The target is the CheW protein from Cellulosilyticum.

Target sequence: MESKQIVVFKLLEHEFGMDIIKVLEIQNYESIRPVPEVPDYIEGIINVRGVVFTIFNLRKRLNLPLQENLSHSKLILMNLKDNRVGFIVDSVSEILTVETMHIEESSTILGKKEVSCIQGIIKKADQMILLLDVDILISETQEMMPLGVNDENNYSSNSK

Starting minibinder sequence: SKEKLAKKIRRLFKKAKKLYKKSSKKTKKAKRILKEIERRIKNPKDLDGNAFILVIILAVLVSN

A model of the two together, with the target as the first chain:
């Protein structure tokens, strides 16, 4: 049977998952250099051993209540189709192996257009883990200011 | 946008509520989530990412 390894993490009281094969590294939060004129959910960039990552604030991207202090957060660094991105998350819980047949696809229940960022849901014990489609999470930015495609700079105003 | 998200949440909740009404899986958790979504719809400022997540969870809970 086909299986996946999922990085399980938290935003508020919710557990989410990302496919581990796209994950390069999980590290503690570090100071992020703001960039001008980017969407408010992009905090900026960091340089990790010579590689520049664009850092997304997942709470902002998902319209969740904001954290007061990011210093206890984690960064999940990823390689997404030639894009080096990172996601700020509240904490990382575990790495979970699941059979793909046990992932309940939310699109078949509610329609693909409406829930495209949620690939599916994994039920484990008394918890539900929302499996994210990370490519969809960054897709609006790619359409407006494609990461790694145009000469346009990503920039941040430090505002919404 | 915030308006776009609110419209999406309302459309998804209509679908999830239909599934709930037909479901034999009206657990305590599902009932609690339904009531919380109904509370949030009365106050448009409460139609945020949490509301979106709750609607998806409700639909999955009652659709099996």
């Amino acid at each position: 049977m086909e299986s996946k390894q999922i990085v399980v993490f938290k935003l508020l009281e919710h557990e989410f998952g990302m496919d581990i094969i796209k994950v390069l590294e999980i590290q503690n939060y570090e100071s992020i250099r703001p960039v001008p004129e980017v969407p408010d959910y992009i905090e900026g960039i960091i340089n990790v051993r010579g590689v520049v990552f664009t850092i997304f604030n997942l709470r902002k991207r998902l319209n969740l209540p904001l954290q007061e202090n990011l210093s206890h957060s984690k960064l999940i660094l990823m390689n997404l189709k030639d894009n080096r991105v990172g996601f700020i998350v509240d904490s990382v819980s575990e790495i979970l192996t699941v059979e793909t047949m046990h992932i309940e696809e939310s699109s078949t229940i509610l329609g693909k257009k409406e829930v495209s960022c949620i690939q599916g849901i994994i039920k484990k014990a008394d918890q539900m883990i929302l499996l994210l489609d990370v490519d969809i999470l960054i897709s609006e930015t790619q359409e407006m200011m494609p990461l790694g495609v145009n000469d346009e700079n990503n920039y941040s105003s430090n505002s919404k | 946008s915030k308006e776009k998200l609110a419209k999406k949440i309302r459309r998804l909740f209509k679908k999830a509520k239909k599934l709930y009404k037909k479901s034999s899986k009206k657990t305590k958790k599902a009932k609690r989530i339904l009531k919380e979504i109904e509370r949030r719809i009365k106050n448009p400022k409460d139609l945020d990412g949490n509301a979106f997540i709750l609607v998806i969870i409700l639909a999955v809970l009652v659709s099996n």

The structures and binding effects described here, however plausible, are computed rather than measured.

## Design 1

Gly49Ile/Val60Asn is expected to weaken binding greatly relative to the reference (the best design so far, here the starting sequence). In the reference, binder Gly49 forms a backbone-to-backbone hydrogen bond with target Asn63, and binder Val60 rests against target Ile121 and Met128. The variant cannot be placed reliably on the target. Isoleucine may crowd the close backbone approach, and asparagine may suit the nonpolar patch poorly, but the two effects are not separated.

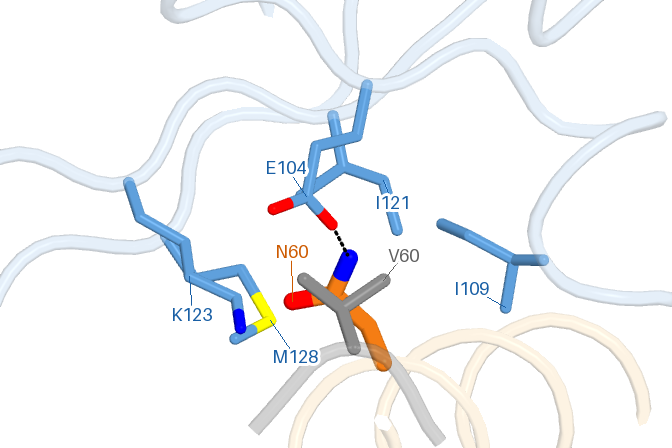
Val60Asn is shown near target Ile109, Ile121 and Met128, with the old side chain gray, the new one orange and target residues blue. The close-ups each come from a single predicted structure, whose polar contacts are dashed; the text goes by what most predictions agree on, which may be fewer bonds.

## Design 2

Variant Leu5Lys/Leu12Phe is predicted to behave as a poorer binder than the reference. Binder Lys5 only grazes target Asn63, against which leucine packs, while binder Phe12 keeps target Leu110 and Glu114 but loses Val115. Binder Phe52 and Ile56 also trade target Val115 for Ile118, and binder Ala59 loses target Leu110. A new hydrogen bond from binder Lys8 to the target Val115 backbone apparently does not offset this rearrangement.

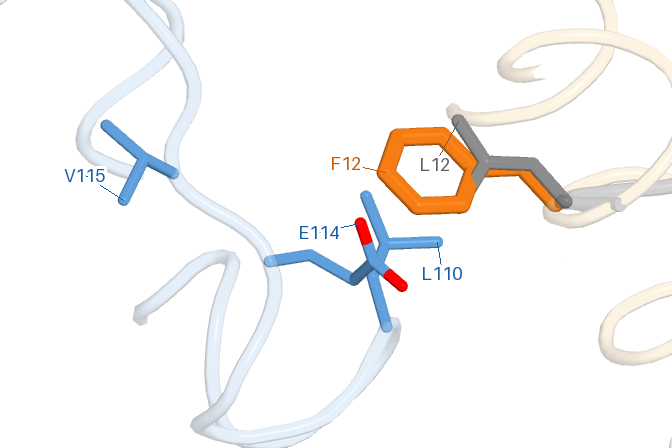
Leu12Phe is shown with target Leu110, Glu114 and Val115.

## Design 3

The binder bearing Leu5Phe is modelled to engage the target more tightly than the reference does. Both side chains, on the binder's first helix, lie against target Asn63, so the gain involves no new partner. The broad aromatic ring may cover that residue more fully. The swap is carried forward.

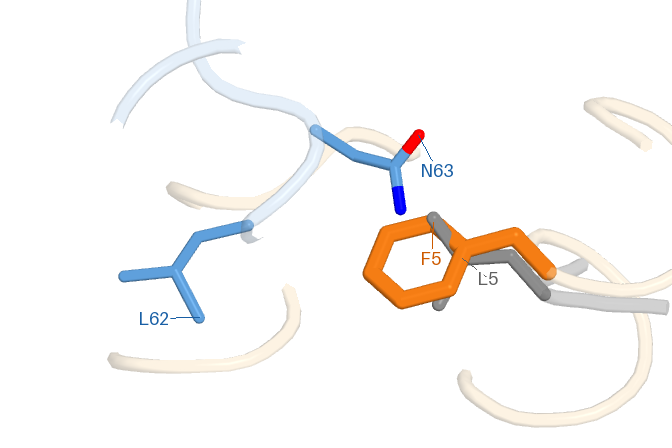
Leu5Phe is shown with target Leu62 and Asn63.

## Design 4

Ile53Leu appears, in the prediction, to impair binding. Ile53, on the binder's third helix, contacts target His14, Phe16 and Leu130, whereas leucine reaches only the first two. Binder Ile56 also loses target Ile121. Because isoleucine and leucine are equal in size, the site probably responds to where the side chain branches. Ile53 is retained.

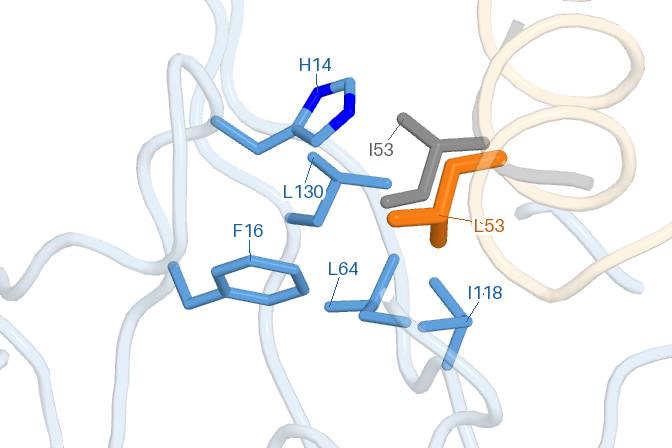
Ile53Leu is shown with target residues including His14, Phe16 and Leu130.

## Design 5

Predicted affinity after Lys15Arg/Ala59Ser stands far below that of the reference. Both original binder residues pack against target Leu110, and Lys15 also hydrogen-bonds to its backbone. No dependable bound structure emerges for the variant. The bulkier guanidinium group or the added hydroxyl could each disturb the fit around this leucine.

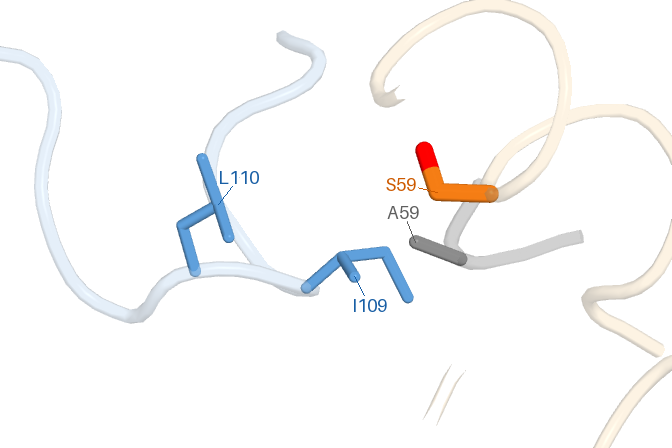
Ala59Ser is shown with target Ile109 and Leu110.

## Design 6

With Ala59Gly, computed binding deteriorates sharply relative to the reference. The swap removes the binder methyl group that meets target Leu110, and the binding mode becomes uncertain. Position 59 therefore matters on its own, perhaps through that small nonpolar contact, or because alanine stabilizes a helix much better than glycine does.

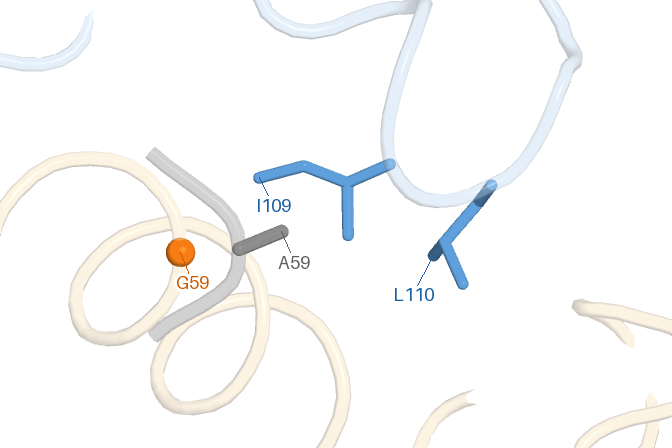
Ala59Gly is shown with target Ile109 and Leu110.

## Design 7

Ile53Asn/Leu61Tyr is expected to weaken binding. Binder Asn53 keeps target Leu130 but gives up His14 and Phe16, while binder Tyr61 meets target Met128 as leucine does. Binder Asn50 loses its hydrogen bond to target His14, and binder Ile56 loses target Ile121. New contacts from binder Lys29 to the target Asp126 backbone and from binder Val60 to target Ile109 seem insufficient compensation. Polarity at position 53 is a plausible cause, although it is not isolated.

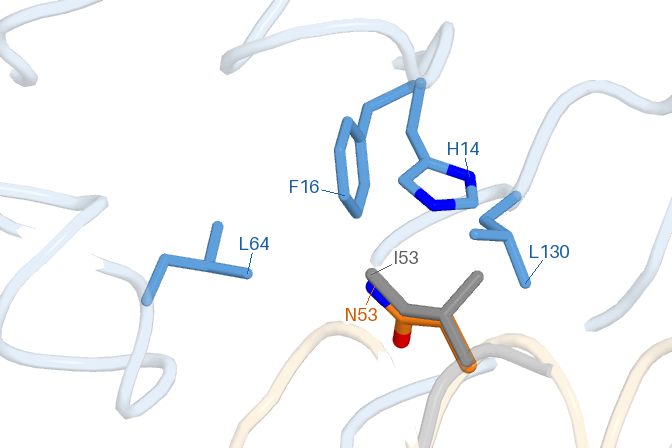
Ile53Asn is shown with target His14, Phe16, Leu64 and Leu130.

## Design 8

Variant Phe5Asn is predicted to behave as a compromised binder. Asparagine makes only marginal contact with target Asn63, and binder Ile56 parts from target Ile121. A shorter polar side chain presumably cannot supply the packing surface of the ring, even opposite a polar target residue. Phe5 stays.

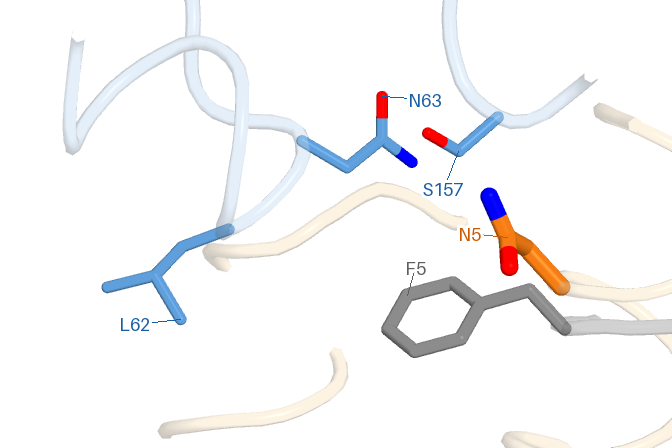
Phe5Asn is shown with target Leu62, Asn63 and Ser157.

## Design 9

The binder bearing Phe5Gly/Lys29Ile is modelled to engage the target far less tightly than the reference does. Glycine abolishes the packing against target Asn63. On the binder's second helix, Lys29 brushes target Asp126 and Met128, whereas isoleucine makes no lasting contact. Loss of the ring fits the preceding result, but the second swap may contribute.

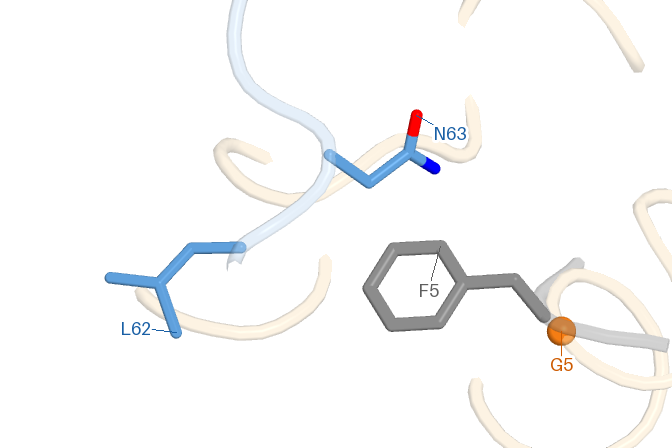
Phe5Gly is shown with target Leu62 and Asn63.

## Design 10

Asn50Asp/Ala59Lys appears to impair predicted binding severely. In the reference, binder Asn50 hydrogen-bonds to target His14 and binder Ala59 sits against target Leu110. The variant has no trustworthy placement from which to read new contacts. Aspartate lacks the amide's hydrogen-bond donor, and lysine brings bulk and charge to a nonpolar contact, so either could be responsible.

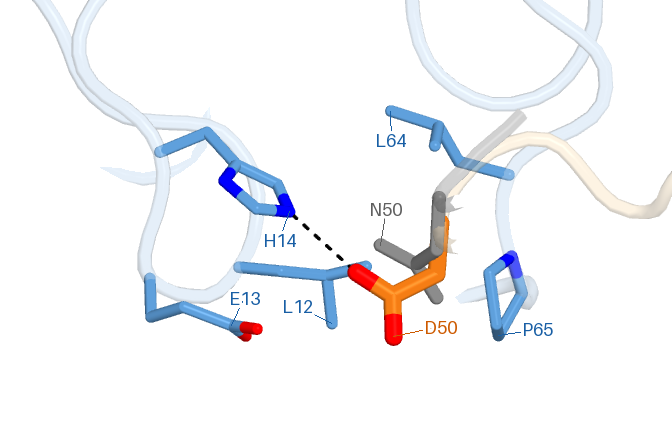
Asn50Asp is shown with target Leu12, Glu13, His14, Leu64 and Pro65.

## Design 11

Computed affinity after Asn50Gln stands about level with that of the reference. The longer amide gives up the hydrogen bond to target His14 and instead lies against target Leu12, Leu64 and Pro65. This suggests that packing can substitute for the bond. With no clear gain, Asn50 is retained.

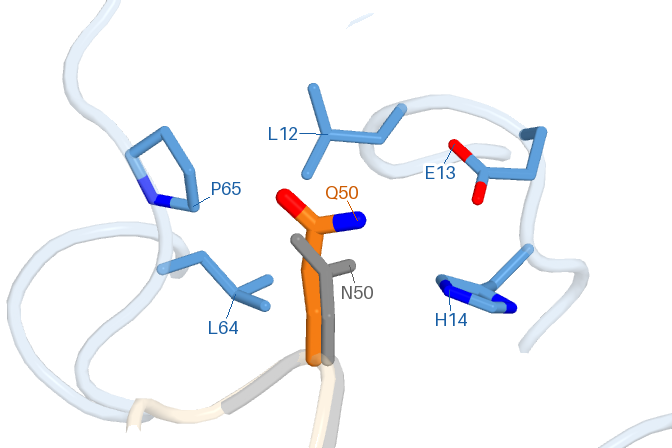
Asn50Gln is shown with target Leu12, Glu13, His14, Leu64 and Pro65.

## Design 12

With Arg11Lys/Phe52Leu, predicted binding persists essentially unchanged. Binder Lys11 preserves the salt bridge to target Glu114 and also packs against it, while binder Leu52 loses the contact that phenylalanine makes with target Val115. Either both swaps are tolerated or their effects cancel. Neither is carried forward.

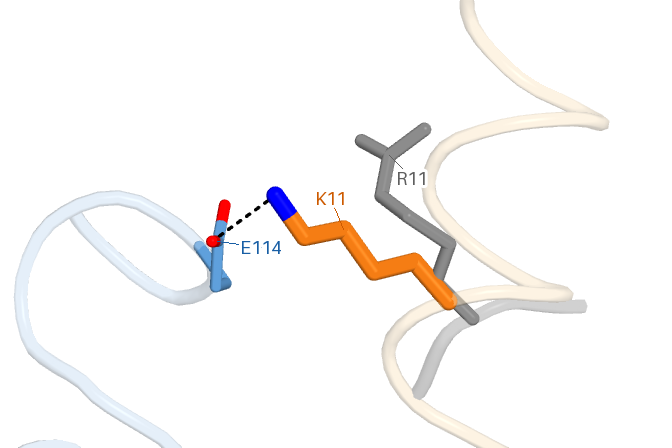
Arg11Lys is shown with target Glu114.

## Design 13

Phe5Ser is expected to weaken binding greatly. Where the binder's ring rests on target Asn63, serine makes no persistent target contact. The penalty exceeds that of asparagine, which still just reaches the target, supporting the inference that position 5 needs a large packing surface.

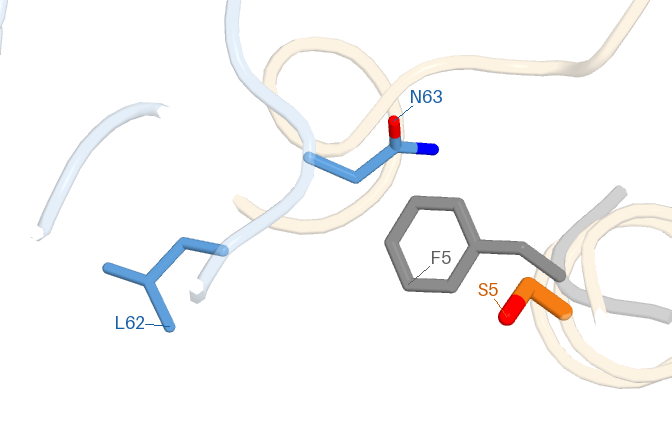
Phe5Ser is shown with target Leu62 and Asn63.

## Design 14

Variant Ile57Lys is predicted to behave as an improved binder. Lysine, on the binder's third helix, keeps isoleucine's contact with target Met128 and adds a hydrogen bond to target His14. Binder Lys29 also gains a hydrogen bond to the target Asp126 backbone. Lysine probably suits position 57 because its methylene groups provide nonpolar packing while its amine reaches a polar partner. This design becomes the reference.

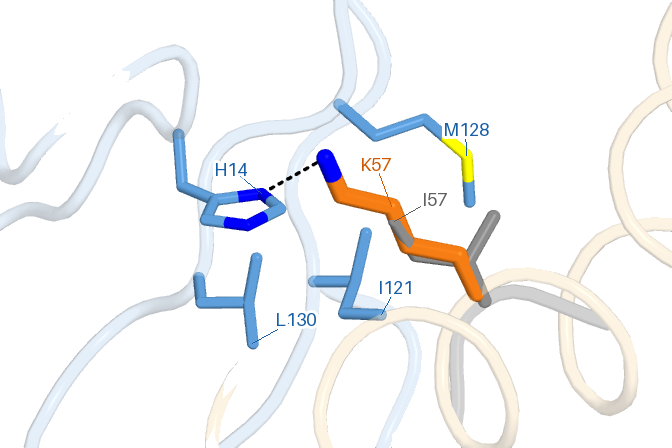
Ile57Lys is shown with target His14, Ile121, Met128 and Leu130.

## Design 15

The binder bearing Lys57Thr is modelled to engage the target much less tightly than the reference does. Threonine still touches target Met128 but loses the hydrogen bond to target His14, and a new contact between binder Phe52 and target Ile118 does not make up the difference. Threonine is probably too short to reach the histidine, and it is also a poorer helix former. Lys57 stays.

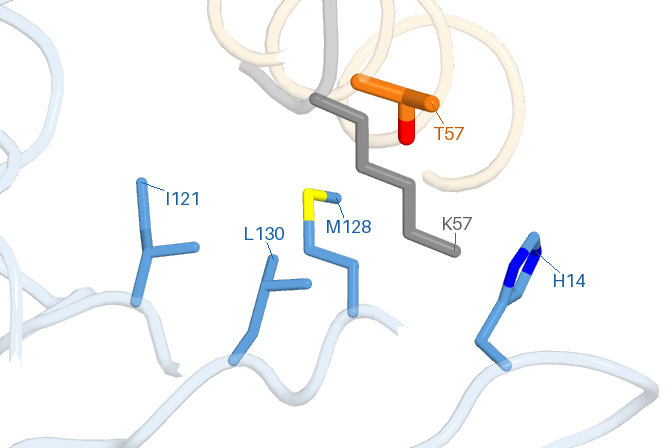
Lys57Thr is shown with target His14, Ile121, Met128 and Leu130.

## Design 16

Leu19Ile/Ile41Ala appears, by computation, to improve binding. Binder position 19, on the first helix, only skims target Ile109 with either side chain, and binder position 41, on the second, has no stable target contact before or after. The contacts do not explain the gain, and neither swap can be credited alone. Both are carried forward.

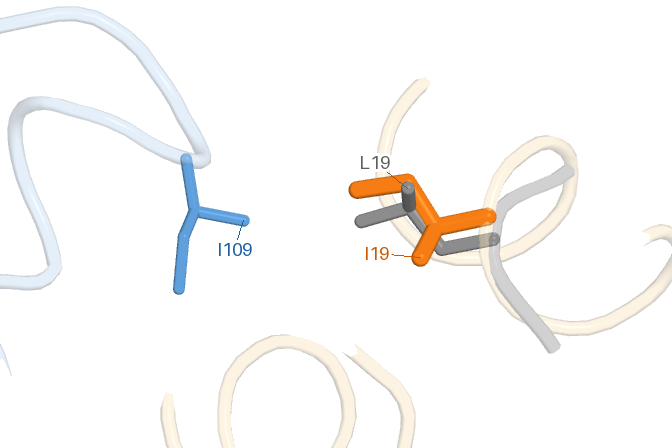
Leu19Ile is shown with target Ile109.

## Design 17

Predicted affinity after Lys2Ala stands roughly level with that of the reference. Neither side chain maintains contact with the target from this position near the binder's N terminus. A hydrogen bond forms between binder Asn64 and target Glu104 without evident benefit, and the swap is not adopted.

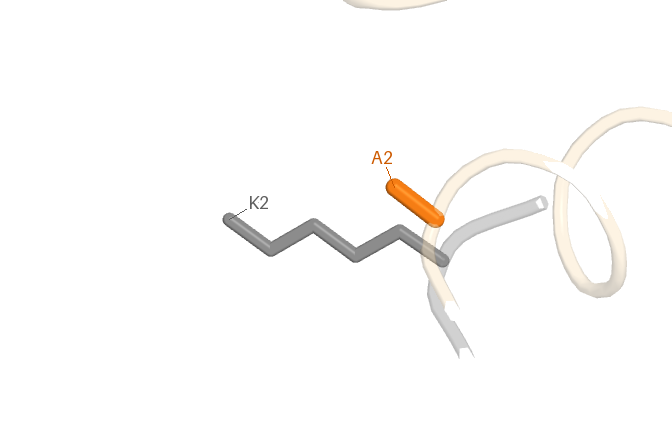
Lys2Ala is shown with no target residue near enough to be drawn.

## Final design and target preferences

The best design overall is Design 16, which carries Leu5Phe/Leu19Ile/Ile41Ala/Ile57Lys and is predicted to bind far better than the starting minibinder.

Final sequence: SKEKFAKKIRRLFKKAKKIYKKSSKKTKKAKRILKEIERRAKNPKDLDGNAFILVIKLAVLVSN

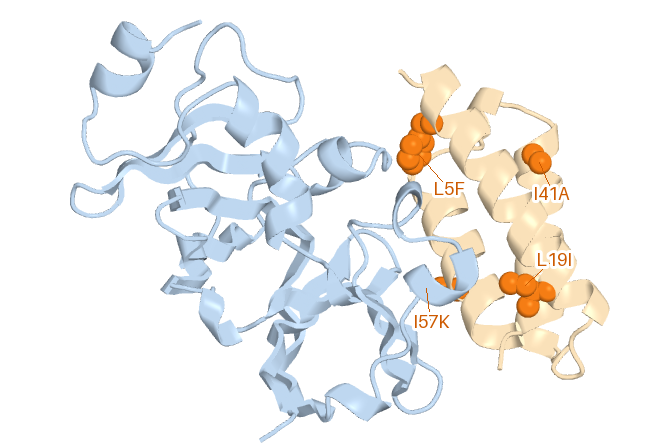
The final complex is shown with the target pale blue, the binder pale orange and the side chains that differ from the start as orange spheres.

The predictions favor an interface carried by the binder's first and third helices. On the first, position 5 prefers a large side chain against target Asn63, with phenylalanine the best of those tried. Binder Leu12 and Lys15 meet target Leu110, and a positive residue at binder position 11 pairs with target Glu114.

On the third helix, the favored residues are isoleucine at 53 against target His14, Phe16 and Leu130, alanine at 59 against target Leu110, and lysine at 57, which combines contact with target Met128 and a hydrogen bond to target His14. Binder Ile56, Val60 and Leu61 extend the nonpolar face, while binder Gly49 bonds to the target backbone and position 50 accepts either asparagine or glutamine. Binder Ile19 and Ala41 are favored together, for reasons the contacts leave open.

The predictions argue against small or polar residues at binder position 5, leucine and probably asparagine at 53, threonine at 57 and glycine at 59. Bulk at 49, polarity at 59 or 60, and the binder residues Phe12, Arg15 and Asp50 also warrant caution, although each is tested only alongside another swap.